Side-chain replacements in a nanobody against a Pseudomonas recombinase

The target was a resolvase/invertase-type recombinase catalytic domain-containing protein from Pseudomonas.

Target sequence, possibly one domain of the protein: MTIFAYVRATATHPSGDAQRNEIAAAHRVERWFKDVELGESTSILELPGFSELFKLARKGDTVIVYANECLGSSVRAFLQALEALQKRGVQVMSVQGGDLSAFGRQVFRTLNSIARLRDTVRGAR

Starting nanobody, numbered sequentially along the chain: QVQLVESGGGLVQAGGTLKLSCAASGSISSLNAMAWYRQAPGKQRELVASIYKDGDTYYADSVKGRFTISKDNAENTLYLRMNSLKPEDTAVYYCKAFRFVGGRLLQYWGQGTQVTVSS

Co-folded model of the target and the binder:
Amino acid sequence: MTIFAYVRATATHPSGDAQRNEIAAAHRVERWFKDVELGESTSILELPGFSELFKLARKGDTVIVYANECLGSSVRAFLQALEALQKRGVQVMSVQGGDLSAFGRQVFRTLNSIARLRDTVRGAR
Amino acid sequence: QVQLVESGGGLVQAGGTLKLSCAASGSISSLNAMAWYRQAPGKQRELVASIYKDGDTYYADSVKGRFTISKDNAENTLYLRMNSLKPEDTAVYYCKAFRFVGGRLLQYWGQGTQVTVSS
Repeated sequence: MTIFAYVRATATHPSGDAQRNEIAAAHRVERWFKDVELGESTSILELPGFSELFKLARKGDTVIVYANECLGSSVRAFLQALEALQKRGVQVMSVQGGDLSAFGRQVFRTLNSIARLRDTVRGAR
Repeated sequence: QVQLVESGGGLVQAGGTLKLSCAASGSISSLNAMAWYRQAPGKQRELVASIYKDGDTYYADSVKGRFTISKDNAENTLYLRMNSLKPEDTAVYYCKAFRFVGGRLLQYWGQGTQVTVSS
């Protein structure tokens, strides 16, 4: 079981060094990965740091981030990143937000229910 | 709730040694981690060292090899032994504790102790 940390440095606070320090203070991180985001629409799976982390992370591993926006600057991007890690059985933890895997399971259940409702309405037409 | 009280700060000459203590109001053996931070005048607060539940440690590059973090679970006390002190180590030093409860990482701060290193 490996504990990874992912740092996403942006022009906004906190800095990448501050994120690293806050993660390291609380969690025994074994491997660190970092990206510098220049645009809000860039897929995290295309970023070199996250891509390398994603190639290595396996079921039972944990990924620590400072905050939710480290996984994506939009709700769609964040949920896509979270879903990709969850499909591998990787637990996701946030220093600020706590257990993001539990949060993601609840959100995906809700979205699936909405999608099924939409299909039922369309089918009745 | 965990209360933390630091002690052991003071004035010391460069090259000197100090040992900081942080007494906790409750058991520290169940905490996820404990850490020392410092804040120099005009600077942001920075991590100095951490000790995790399993006893492993982490050090900032600026203090590696000079500072030693340790804890005593029986006395519920965190320590920082600072050797080869430099004027740039002058700061208020803060104790911090981390507790994981119900999927949340609760964080507790001490009030700080002043360390001043004269040239």

All structures and binding effects described here were predicted by a model, and experiments might show something different.

The first variant changed the nanobody's Tyr52 to Ser, in the binding loop CDR2, and predicted affinity decreased sharply. The tyrosine had hydrogen-bonded to the backbone of target Ala24 and His27 while resting against His27 and Arg28. With serine, the nanobody could not be placed reliably on the target. Serine keeps a hydroxyl group, but probably lacked the reach and surface to take over these contacts. The starting design remained the baseline, the best design so far.

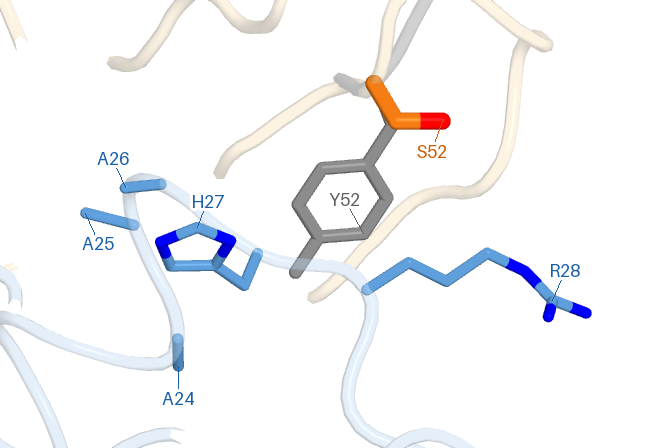
Tyr52 to Ser, overlaid on the baseline pose, with the old side chain in gray, the new one in orange and target Ala24 through Arg28 in blue. Each close-up shows one of several predicted models, with close polar atoms joined by dashes; the text goes by what most predictions agree on, which may be fewer bonds.

Changing Phe98 to Trp in CDR3 was predicted to impair binding. Either ring lay against Ala25 and Ala26 on a target helix, but contacts changed elsewhere. Nanobody Tyr58 gained a hydrogen bond to target Asn21, while nanobody Tyr37 and Leu47 lost their packing against target Ala25 and Ala24, respectively, and Tyr52 lost its bond to the target's His27 backbone. The larger ring may have disturbed the fit around the helix. Phe98 was kept.

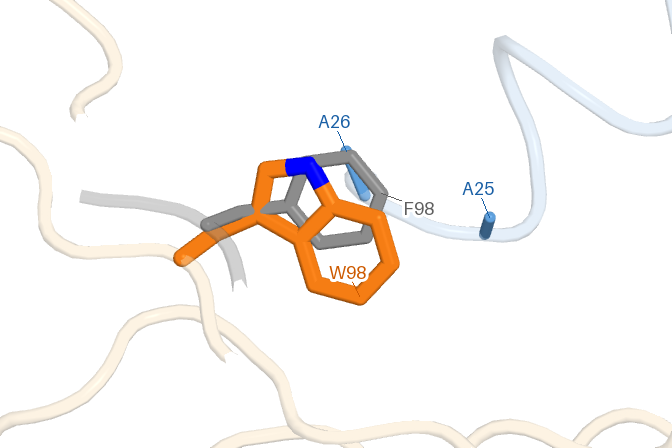
Phe98 to Trp beside target Ala25 and Ala26.

With Ser50 to Gly in CDR2, the design ranked far worse. The serine had touched target Ala25 and hydrogen-bonded to its backbone, whereas the variant had no dependable binding arrangement. Glycine has no side chain to make that bond and also loosens the backbone, and either effect could have contributed. Ser50 stayed.

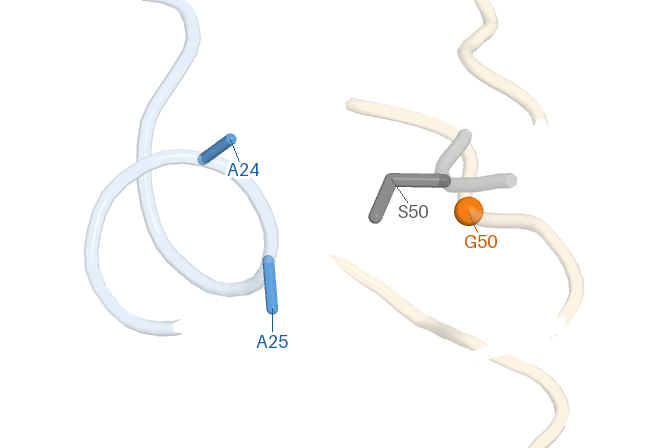
Ser50 to Gly near target Ala24 and Ala25.

The next variant combined Asn32 to Leu in CDR1 with Gln107 to His in CDR3, and predicted binding was greatly improved. Asn32 had made no consistent contact, but leucine settled against target Ala26, a suitable nonpolar partner. Gln107 had only grazed target Val95, whereas histidine packed against it and hydrogen-bonded to its backbone. Both positions thus appeared to extend the interface, though their separate contributions were unknown. This variant became the baseline.

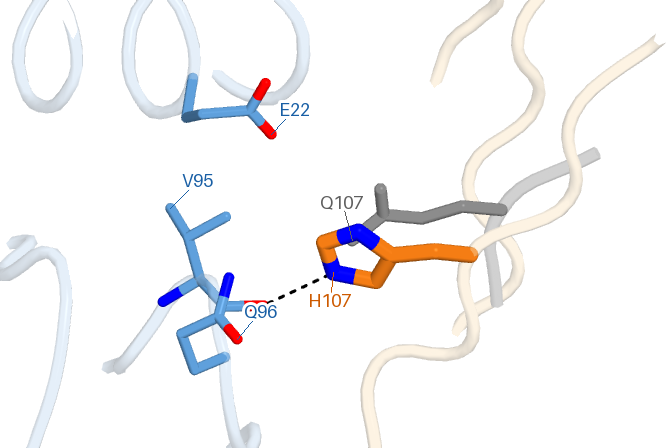
Gln107 to His with target Glu22, Val95 and Gln96.

Together, Phe98 to Ile and Phe100 to Arg in CDR3 were expected to hurt binding severely. Isoleucine still met target Ala25 and Ala26, and arginine exchanged the old ring's packing against target Met93 for a salt bridge with target Asp99. However, the nanobody shifted, and its His107 no longer packed against target Val95. The new charge pair apparently could not make up for the altered fit. Neither replacement was kept.

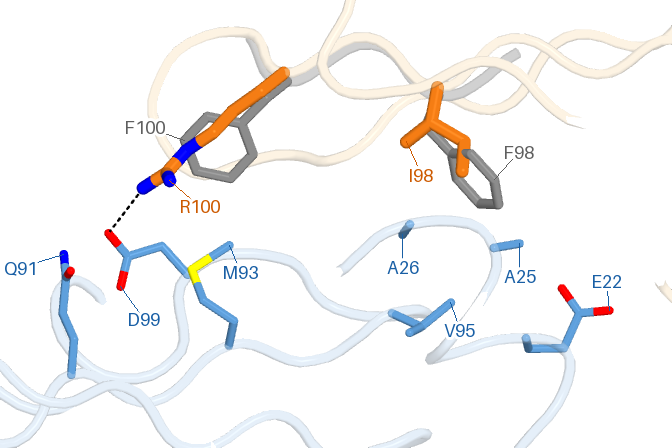
Phe98 to Ile and Phe100 to Arg among target residues including Ala25, Ala26, Met93 and Asp99.

Pairing Tyr52 to Glu with Arg104 to Leu in CDR3 greatly reduced predicted binding, and no reliable complex emerged. Arg104 had only brushed target Gly97 and Gly98, while Tyr52 had made its backbone hydrogen bonds and lain against target Ala26, His27 and Arg28. Trading that ring for a shorter, charged side chain was the likelier cause, although it was not tested alone. The baseline stood.

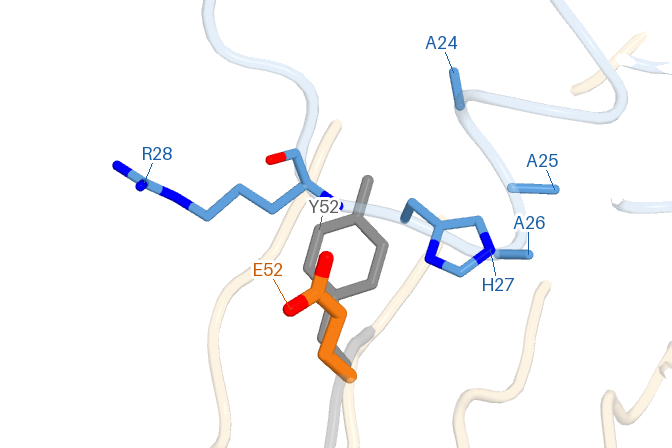
Tyr52 to Glu, overlaid on the baseline pose, with target Ala24 through Arg28.

A variant carrying Tyr52 to Phe and His107 to Lys ranked far worse and was dropped. Its position on the target was uncertain. Phenylalanine preserves tyrosine's ring but lacks the hydroxyl needed for the bonds to the target backbone, and flexible, charged lysine may have fitted target Val95 less well than histidine. Either change could have been responsible.

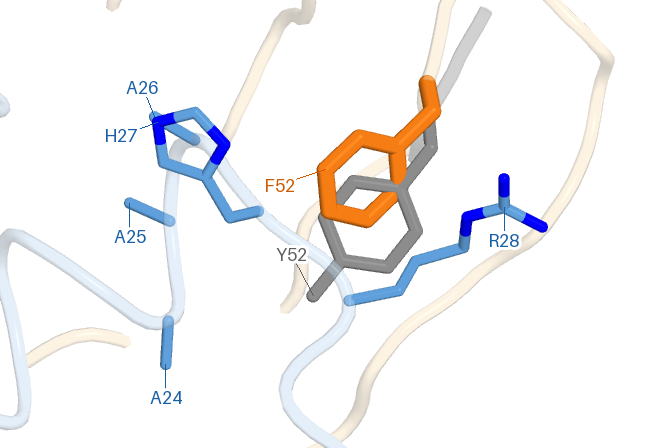
Tyr52 to Phe alongside target Ala24 through Arg28.

After Tyr58 to Trp in CDR2 and Gly103 to Leu in CDR3, predicted affinity increased. Position 103 kept its backbone-to-backbone hydrogen bond with target Asp99, and the leucine added nonpolar contact with target Ala102. Tryptophan gave up the tyrosine's packing against target Ala24 and only skimmed target Arg28, while nanobody Leu32 gained contact with target His27. The added packing was a plausible explanation, but neither replacement could be credited alone. Both entered the baseline.

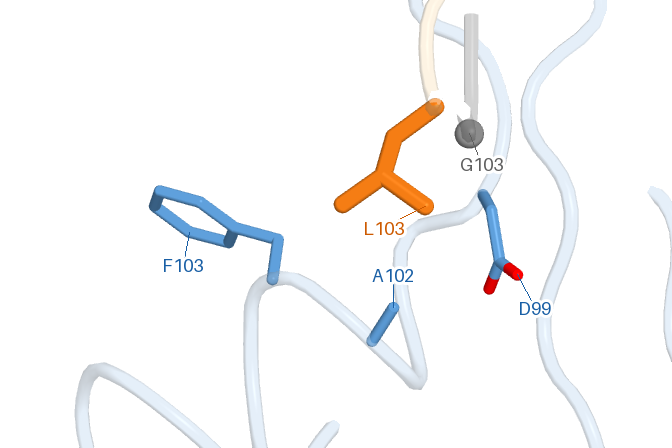
Gly103 to Leu with target Asp99, Ala102 and Phe103.

Changing Phe98 to Val and Phe100 to Met was predicted to impair binding greatly. In the baseline, Phe98 covered target Ala25 and Ala26, and Phe100 now lay against target Gly98. The variant could not be positioned with confidence and was set aside. Both new side chains were hydrophobic, which suggested that size or ring shape also mattered at one or both sites.

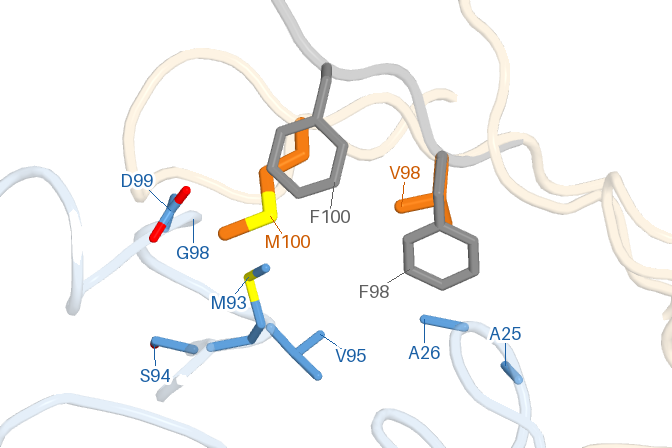
Phe98 to Val and Phe100 to Met, overlaid on the baseline pose, near target residues including Ala25, Ala26, Met93 and Gly98.

Tyr52 to Trp came next, with Arg104 to Gln, and predicted affinity decreased steeply. No convincing complex formed, and the baseline was retained. Tryptophan is aromatic, but it is bulkier than tyrosine and holds its hydrogen-bond donor elsewhere, so it may have matched the backbone of target Ala24 and His27 poorly. A cost from losing Arg104 could not be excluded.

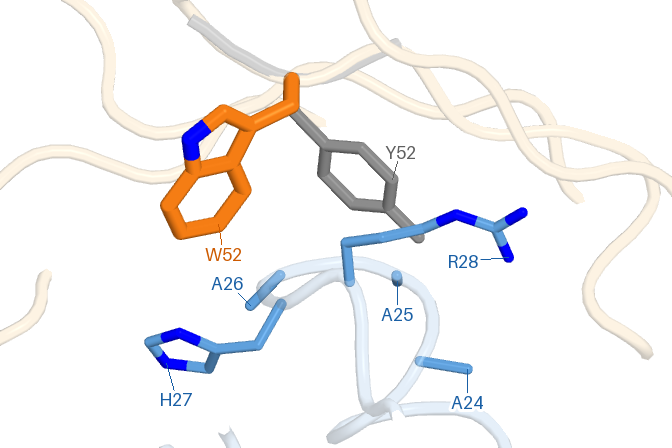
Tyr52 to Trp, overlaid on the baseline pose, beside target Ala24 through Arg28.

The CDR3 replacements Phe98 to Arg and Leu105 to Arg ranked far worse, leaving the binding geometry unresolved. Phe98 had rested on target Ala25 and Ala26, and Leu105 on target Val95. These nonpolar side chains offer little compensation for removing a charged group from water, which probably made arginine a poor partner. The pair was discarded.

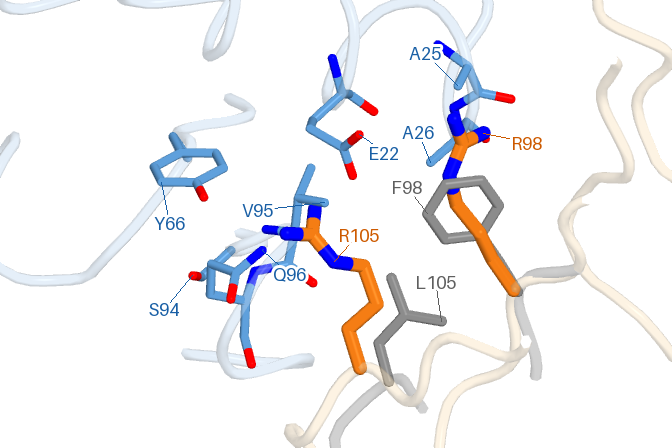
Phe98 to Arg and Leu105 to Arg, overlaid on the baseline pose, with target residues including Ala25, Ala26 and Val95.

For Tyr52 to Ile plus Leu105 to Met, predicted binding was strongly reduced, with no trustworthy placement of the nanobody. Isoleucine's side chain cannot hydrogen-bond to the target backbone as tyrosine's did. Methionine seemed a milder change beside target Val95, though its effect was not isolated. Neither was carried forward.

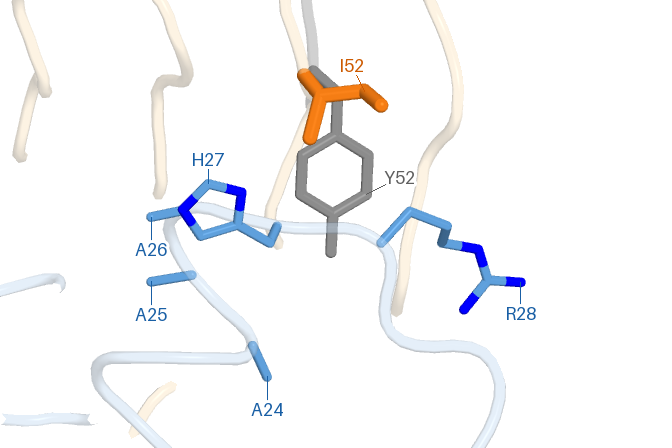
Tyr52 to Ile, overlaid on the baseline pose, near target Ala24 through Arg28.

Combining Tyr52 to Arg with Leu105 to Phe was expected to hurt binding badly. The complex was too uncertain to show why. Arginine might have been repelled by target Arg28, or the phenylalanine ring might have crowded target Val95. The baseline did not change.

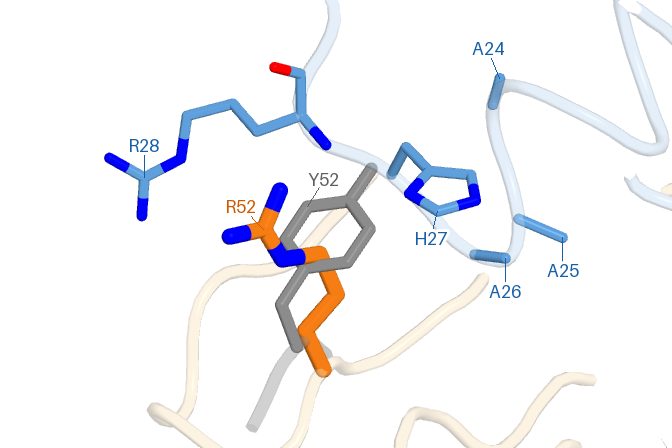
Tyr52 to Arg with target Ala24 through Arg28.

The single replacement Ala35 to Pro in CDR1 was predicted to improve binding. Alanine had scarcely reached target Ala25, whereas proline packed against it. Its compact nonpolar ring probably filled a small space beside the target helix. Pro35 joined the baseline.

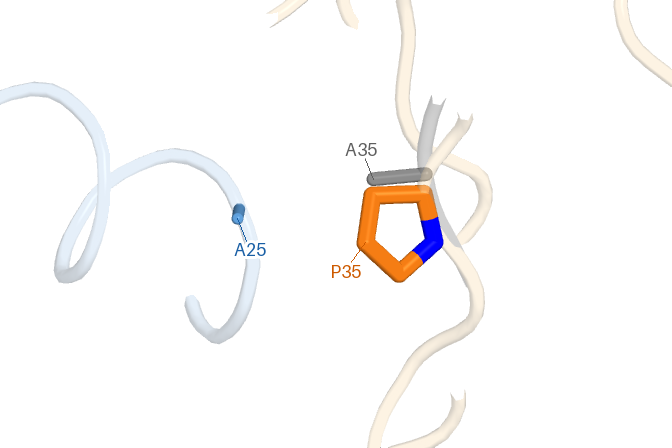
Ala35 to Pro next to target Ala25.

With Tyr52 to Gln and Arg104 to Tyr, the design ranked worse. Glutamine kept contact with target His27, but lacked the tyrosine's bonds to the target backbone and its packing against target Ala26 and Arg28. Tyr104, like the arginine, made only glancing contact with target Gly97 and Gly98. Nanobody Leu105 gained a backbone-to-backbone hydrogen bond with target Gly97, apparently too little to offset the losses. Neither replacement was adopted.

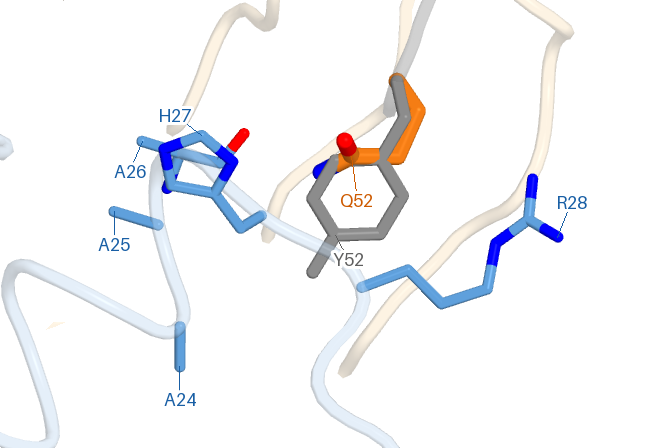
Tyr52 to Gln beside target Ala24 through Arg28.

The best design therefore carried Asn32 to Leu, Ala35 to Pro, Tyr58 to Trp, Gly103 to Leu and Gln107 to His. It ranked far better than the starting nanobody, and its interface was predicted with confidence.

Its sequence was: QVQLVESGGGLVQAGGTLKLSCAASGSISSLLAMPWYRQAPGKQRELVASIYKDGDTWYADSVKGRFTISKDNAENTLYLRMNSLKPEDTAVYYCKAFRFVGLRLLHYWGQGTQVTVSS

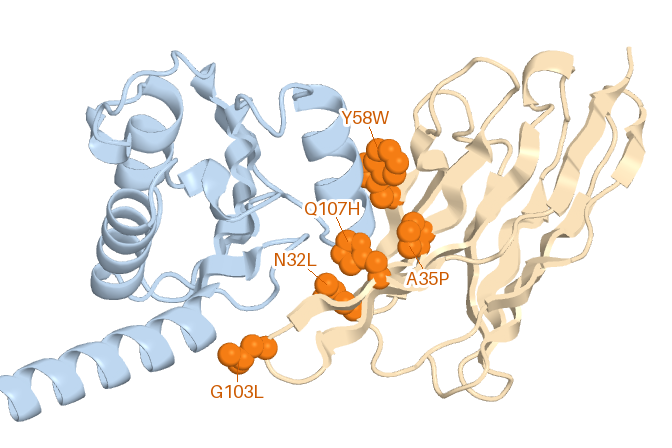
The whole final complex, with the target in pale blue, the nanobody in pale orange and side chains that differ from the start as orange spheres.

Overall, the predictions favored close nonpolar packing around target Ala24 to Ala26, supplied by nanobody Leu32, Ala33, Pro35, Leu47 and Phe98. Polar contacts surrounded this patch: nanobody Ser50 and Tyr52 hydrogen-bonded to the target backbone, nanobody Tyr37 and Lys96 engaged target Glu22, and nanobody Asp56 formed a salt bridge with target Arg28, against which Trp58 also packed in the final complex. On the stretch from target Val95 to Ala102, the favored binder offered hydrophobic side chains at Phe100, Leu103 and Leu105, along with His107, which could both pack and hydrogen-bond.

The predictions argued against removing the Ser50 side chain or enlarging Phe98 to Trp. Every variant that replaced Tyr52, Phe98, Phe100 or Leu105 ranked worse, including those that brought charge to these packing sites, although Phe100 and Leu105 were never changed alone. The favored designs preserved those residues and added packing from positions whose side chains had made little or no contact with the target.